The surface this nanobody comes to cover on toxin RelE3, from Methanocaldococcus jannaschii, is mostly helical, with a stretch of strand alongside. Every structure and outcome here is computed, and none is measured.

Target sequence: MKVLFAKTFVKDLKHVPGHIRKRIKLIIEECQNSNSLNDLKLDIKKIKGYHNYYRIRVGNYRIGIEVNGDTIIFRRVLHRKSIYDYFP

Starting nanobody: QVQLVESGGGMVQPGGSLRLSCAASGFDFDDSWMSWVRRAPGKGPEWVSDIIAILGFTWYADSVKGRFTISRDNAKNTLYLQMNSLKPEDTALYYCARRYLEGHPRYKHWGQGTQVTVSS

Predicted structure:
């Protein structure tokens, strides 16, 4: 899949612990090497009320993604207690 | 206010090496998505390499994989391109560029470029 990053996602990473950032890097690499979300071995859930928005679980953090065709946009990465206040 | 200034170009023989530098100012370099782009004589822009600073995540065009290495020094606000095993087809004007993130495949800011010439 083609991978893109929102400006807010890159800023969010400044507040993410290093061990979680390393896992996020591996997740991004897996997305680049896969043809669809269905091929991923990740804890992914669709966001209720939205067609193309999902979240990926990484420990106590959540990655908010948007999927458009073969493109995945990493939009947010926040603590599980915070992400649904800001994503979508 | 944003400035990108490339340097380190020159003439080298095939198989040689060069290290390009890009001094950046006027924006938060740590949060940036930076690129090297080259323009060969008579051709349009060709993407070479990207780096996303905070992840240390890098990408390369197939034509340069294994030969070129993009890197950065956040303390110096400087982007680098180490170019090894240079070929005549690497001859181009090399630009440092700042990308737009999401939804924009275009470059937000460009430098003036530095010339690399690979010939005998």
């Amino acid at each position: 899949m083609k991978v893109l990053f929102a400006k807010t996602f890159v800023k969010d990473l400044k507040h993410v612990p290093g061990h979680i950032r390393k896992r996020i890097k591996l997740i991004i690499e897996e997305c680049q090497n896969s043809n669809s979300l269905n091929d991923l071995k990740l804890d992914i859930k669709k966001i209720k009320g939205y067609h193309n928005y999902y979240r990926i679980r990484v420990g106590n953090y959540r990655i908010g993604i948007e999927v458009n065709g073969d493109t995945i946009i990493f939009r947010r990465v926040l603590h599980r207690k915070s992400i649904y206040d800001y994503f979508p | 206010q944003v400035q990108l200034v490339e340097s380190g170009g020159g003439m080298v023989q095939p198989g040689g090496s060069l290290r390009l530098s890009c001094a950046a100012s006027g924006f938060d370099f740590d949060d940036s998505w930076m690129s090297w782009v080259r323009r060969a004589p008579g051709k349009g822009p060709e993407w070479v390499s990207d780096i996303i600073a905070i992840l240390g995540f890098t990408w390369y065009a197939d034509s340069v994989k294994g030969r070129f290495t993009i890197s950065r020094d956040n303390a110096k606000n400087t982007l680098y391109l180490q170019m090894n095993s240079l070929k005549p087809e690497d001859t181009a004007l090399y630009y440092c560029a700042r990308r737009y993130l999401e939804g924009h495949p275009r470059y937000k800011h460009w430098g003036q470029g530095t010339q690399v010439t690979v010939s005998s």

Numbering is sequential along each chain, with no antibody scheme applied. Each candidate is built on the incumbent, the best design so far, and compared with it.

## Candidate 1: I54P

Proline replaces an isoleucine in the binder's CDR2. The starting design has no reliable pose, so there are no contacts to consult. Predicted affinity after I54P is about unchanged. Restricting the backbone here does not settle the pose, and the start remains the incumbent.

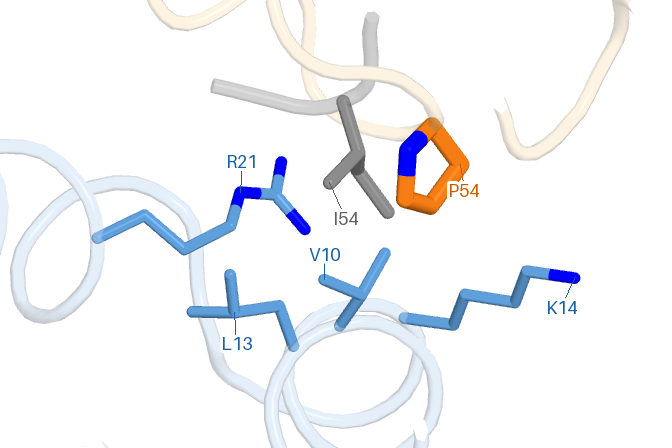
I54P with target V10, L13, K14 and R21, showing the old side chain in gray, the new in orange and the target's residues in blue. Each close-up shows one of several predicted models, with close polar atoms joined by dashes; the text follows the consensus of the predictions, so the two can differ.

## Candidate 2: W33S/F57Y

CDR1 gives up a tryptophan while a CDR2 phenylalanine acquires a hydroxyl. Variant and incumbent are predicted to bind about equally. Neither can be placed with confidence, so this says little about either ring, and the pair is dropped.

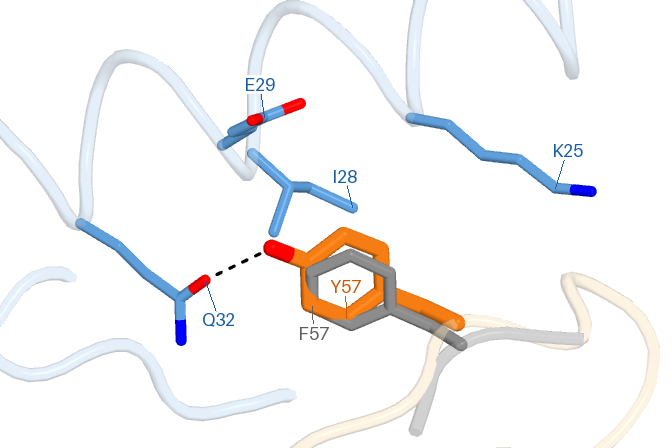
F57Y with target K25, I28, E29 and Q32.

## Candidate 3: E102S

Serine removes a negative charge from CDR3. The computed change in binding is essentially none. The pose remains uncertain, and E102 stays.

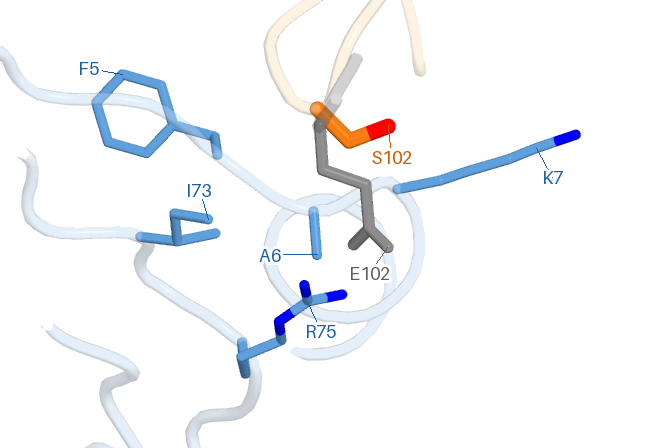
E102S with target F5, A6, K7, I73 and R75.

## Candidate 4: L55I/W59S

In CDR2, still without assignable contacts, a leucine becomes its beta-branched isomer and a tryptophan shrinks to serine. The predicted outcome is a large gain, and this becomes the incumbent. A pose emerges with I55 against target L13 and R21, while S59 finds no lasting partner. Isoleucine plausibly fits the leucine and the arginine's aliphatic stem, though this pair alone cannot assign the credit.

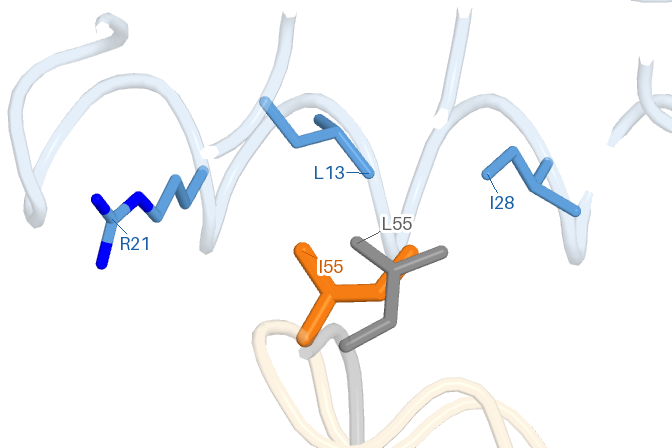
L55I with target L13, R21 and I28.

## Candidate 5: L101W/R106Y

Two aromatics enter CDR3, where L101 rests on target V10 and K11 and R106 has no regular partner. Predicted affinity is reduced. The pose shifts: W101 lies across target F5, A6, K7 and V10, and binder W33 and I52 lose V10. The indole may be displacing its neighbours, while Y106 stays unengaged.

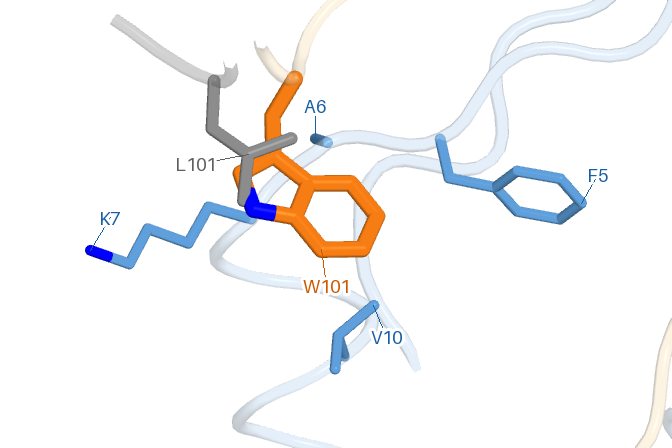
L101W with target F5, A6, K7 and V10, the old binder overlaid on the new pose.

## Candidate 6: I54T

Binder I54 lies against target L13, K14 and R21, and threonine keeps its branching in a smaller, more polar form. The variant is predicted to bind far more weakly than the incumbent. No dependable pose survives, suggesting that this patch needs isoleucine's nonpolar surface.

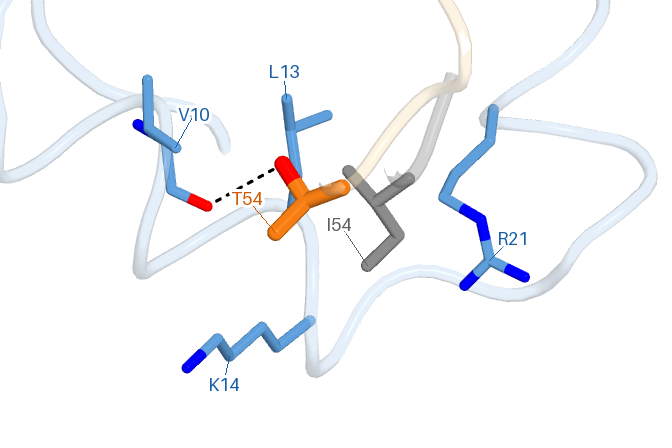
I54T with target V10, L13, K14 and R21.

## Candidate 7: I55D/G103V

I55 contacts target L13 and R21, while the backbone of G103, in CDR3, hydrogen-bonds to target K7. The computed change in binding is a large decrease. The pose becomes uncertain. A carboxylate beside leucine or a valine constraining the loop could each be responsible.

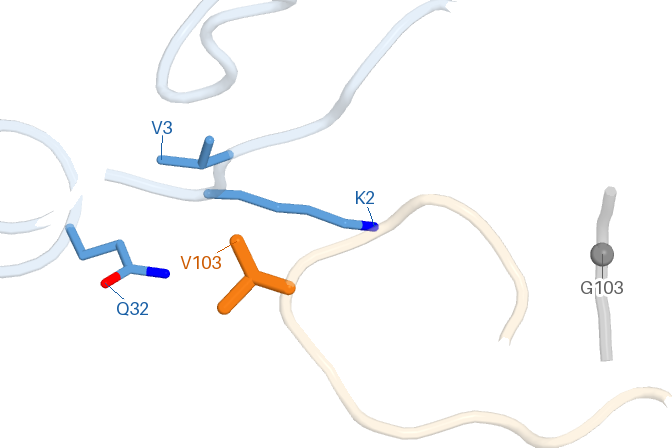
G103V with target K2, V3 and Q32, the old binder overlaid on the new pose.

## Candidate 8: S59W

Tryptophan returns in place of a serine that makes no steady contact. The predicted outcome is a gain, and the mutation is kept. W59 settles against target F5, probably adding aromatic packing that serine cannot supply. The incumbent now differs from the start only by L55I, so that mutation accounts for the advance so far.

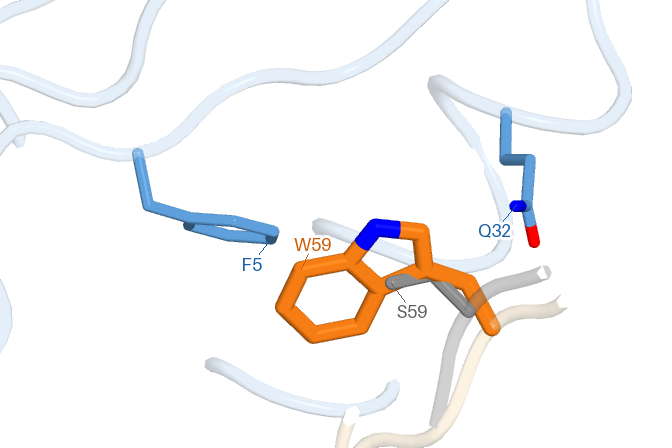
S59W with target F5 and Q32.

## Candidate 9: G103V/H104D

G103 has its backbone bond to target K7, and neighbouring H104 has no consistent contact. Predicted affinity is sharply reduced. V103 loses that bond and only grazes target L4, I73 and R75, D104 engages nothing, and binder W33 and L101 come off target V10. A change in CDR3 shape may be spreading across the interface.

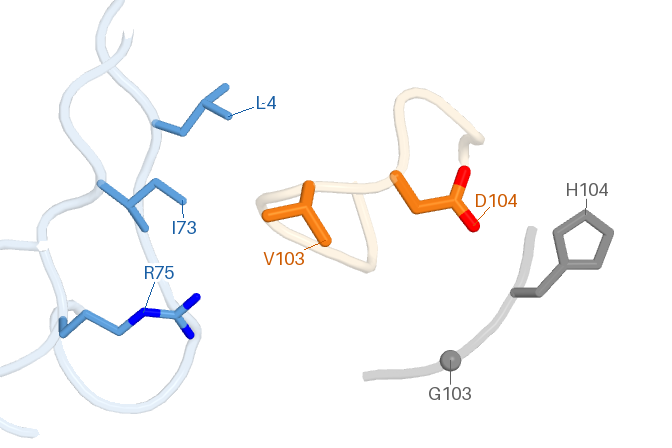
G103V/H104D with target L4, I73 and R75, the old binder overlaid on the new pose.

## Candidate 10: I55L/Y100Q

I55 sits on target L13 and R21, and Y100 in CDR3 just brushes target K7. This variant is expected to bind more weakly than the incumbent. L55 keeps the same partners and Q100 has none, but binder W33 and L101 lose target V10, and F57 loses target V3. Branching at 55 may influence how the binder seats, although glutamine could contribute.

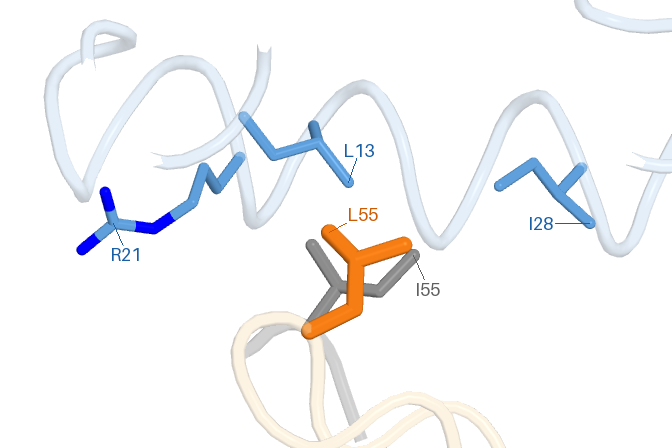
I55L with target L13, R21 and I28.

## Candidate 11: I54W

A bulky indole replaces the isoleucine that meets target L13, K14 and R21. Computed binding shows a steep decrease. The binder can no longer be placed reliably. Taken with threonine, this suggests that position 54 needs the right size as well as hydrophobicity.

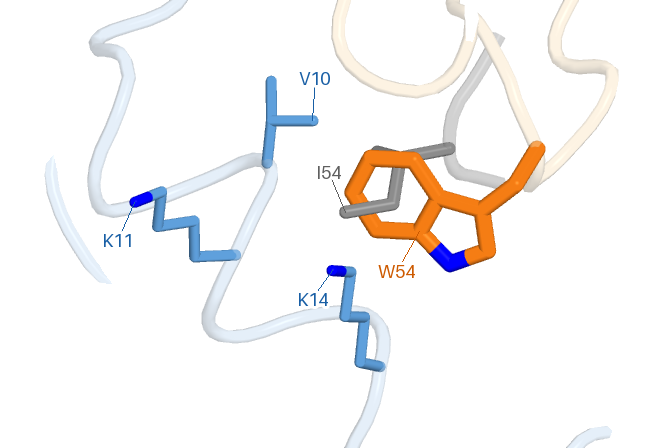
I54W with target V10, K11 and K14, the old binder overlaid on the new pose.

## Candidate 12: F57L/W59F

Both CDR2 side chains shrink. F57 spans target V3, F5, I28 and E29, and W59 also leans on F5. The predicted outcome is a heavy loss. No convincing pose remains. Since serine at 59 allows a pose, suspicion falls on losing the F57 ring that bridges strand and helix, but that mutation is not tested alone.

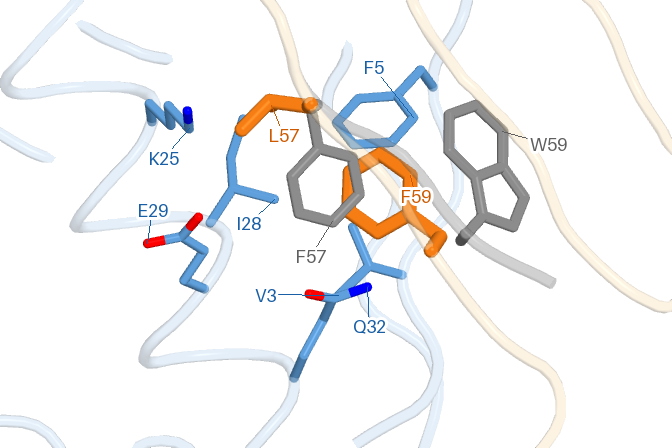
F57L/W59F with target V3, F5, K25, I28, E29 and Q32.

## Candidate 13: G103V

This time only the glycine bonded to target K7 changes. Predicted affinity is reduced. The bond disappears, V103 merely skims target L4, and binder W33 and I52 lose target V10. Glycine probably permits a backbone shape that valine resists. The loss is smaller than with G103V/H104D, implying that the aspartate adds a cost in that setting.

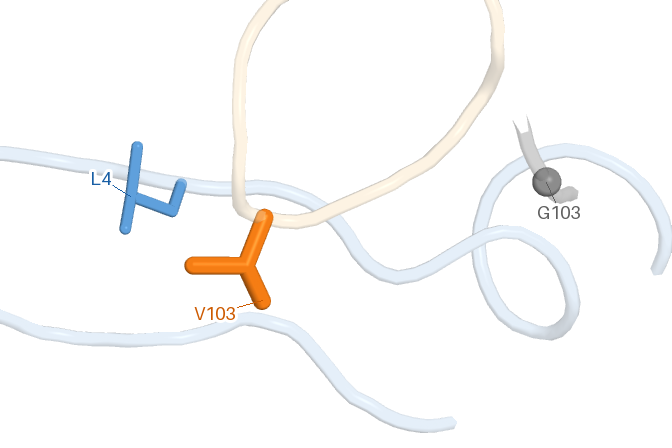
G103V with target L4, the old binder overlaid on the new pose.

## Candidate 14: I55D/Y100A

Aspartate replaces the isoleucine on target L13 and R21, and alanine replaces the tyrosine lightly touching target K7. The variant is predicted to bind much more weakly. Neither new residue holds a contact, the binder shifts, and its I54 leaves target L13. Both candidates carrying D55 fare badly, suggesting that this spot wants hydrocarbon despite the nearby arginine.

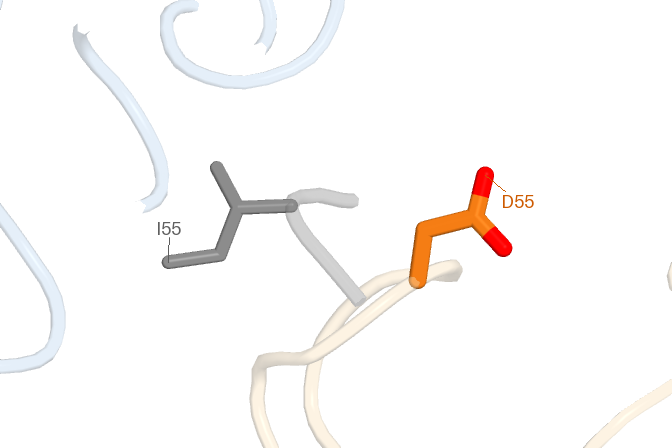
I55D, the old binder overlaid on the new pose, with no target residue near enough to draw.

## Candidate 15: Y100A/H104D

Y100 makes only glancing contact with target K7, and H104 makes none that persists. The computed change in binding is an increase, and both mutations carry forward. A100 forms a backbone hydrogen bond to K7, while D104 has no partner. Removing the ring may let the main chain approach the lysine, though an indirect effect of D104 is also possible. Each mutation has already appeared in a losing pair, which shows how a partner can obscure a usable change.

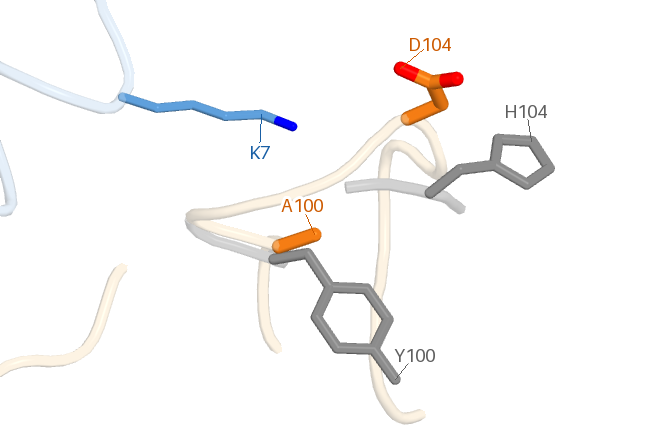
Y100A/H104D with target K7.

## Candidate 16: I54E/I55Y

Both isoleucines currently press against target L13 and R21. The predicted outcome is a large loss. Y55 contacts target L13, K14 and R21 and hydrogen-bonds to the V10 backbone, but E54 is unengaged, and in the shifted pose binder F57 loses target F5 and E29. Tyrosine's extra contacts apparently cannot repay the disrupted packing.

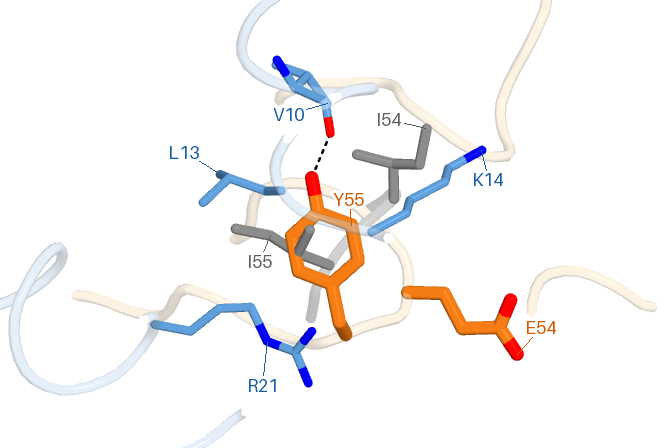
I54E/I55Y with target V10, L13, K14 and R21, the old binder overlaid on the new pose.

## Candidate 17: A100S/P105G

In CDR3, A100 bonds through its backbone to target K7, which P105 scarcely reaches. Predicted affinity is reduced. S100 and G105 both only brush K7, so the hydrogen bond is gone. Trading proline for glycine may loosen the loop, but serine's share cannot be separated.

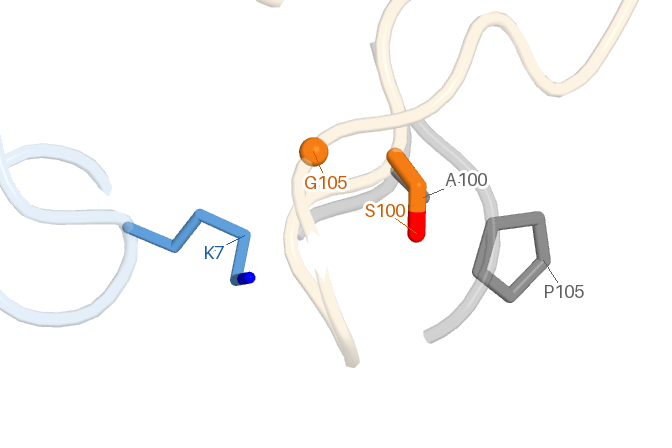
A100S/P105G with target K7.

## Candidate 18: A100V

Valine adds two methyl groups to the alanine bonded to target K7. Against the incumbent, the variant is modelled as a far weaker binder. V100 keeps its bond, but binder G103 loses its own to K7, and W33 exchanges target F5 for K7. Since the larger tyrosine is tolerated here, branching close to the backbone seems a likelier problem than bulk.

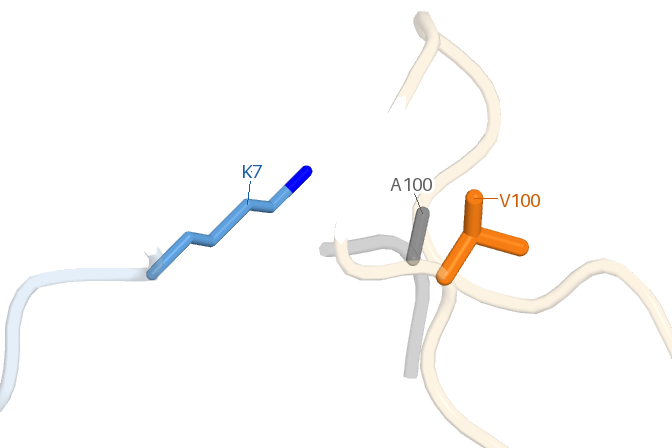
A100V with target K7.

## Candidate 19: G56D/P105N

G56 in CDR2 is just within reach of target K25, as P105 is of target K7. Computed binding shows an increase, and both mutations are kept. D56 makes a salt bridge and a backbone hydrogen bond with K25, and N105 adds a backbone hydrogen bond to K7. Two marginal contacts become defined polar ones, and either or both could explain the gain.

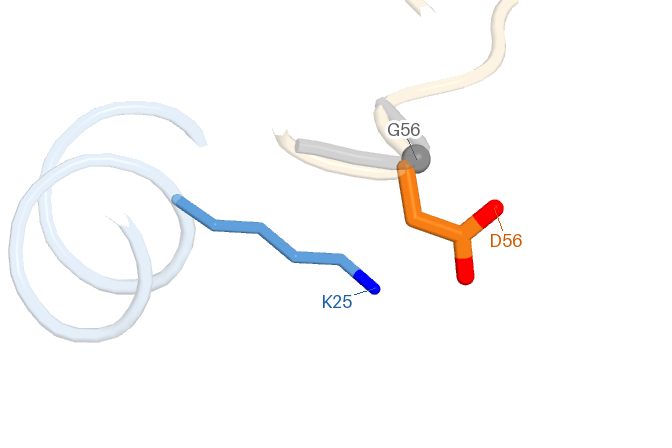
G56D with target K25.

## What the target wants

The best design is candidate 19, carrying L55I/G56D/Y100A/H104D/P105N. It has a confidently modelled interface and is predicted to bind far better than the start.

Final sequence: QVQLVESGGGMVQPGGSLRLSCAASGFDFDDSWMSWVRRAPGKGPEWVSDIIAIIDFTWYADSVKGRFTISRDNAKNTLYLQMNSLKPEDTALYYCARRALEGDNRYKHWGQGTQVTVSS

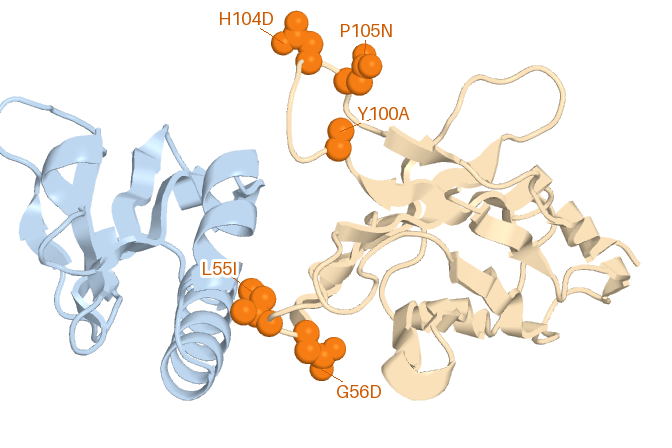
The final complex, with the target pale blue, the binder pale orange and side chains that differ from the start as orange spheres.

The predictions favor a closely fitted hydrophobic core, built mainly from CDR2. Isoleucines at 54 and 55 cover target L13 and R21, phenylalanine at 57 spans target V3, F5, I28 and E29, and tryptophan at 59 adds to the packing around F5. Binder W33 and I52 share target F5 and V10, while L101 covers target V10 and K11.

Around that core, they favor polar partners for the target's lysines. Acidic side chains at 56 and 102 pair with K25 and K11 respectively, and K7 takes backbone hydrogen bonds from binder positions 100, 103 and 105, best served here by alanine, glycine and asparagine.

They disfavor polar or oversized residues at 54 and valine at 100 or 103. On the evidence of paired mutations, they also argue against aspartate at 55, tryptophan at 101 and shrinking both aromatics at 57 and 59. Several losing candidates gain salt bridges from binder D28 or D31 to target K11 or K14, so added charge pairs appear worthwhile only when the core packing survives.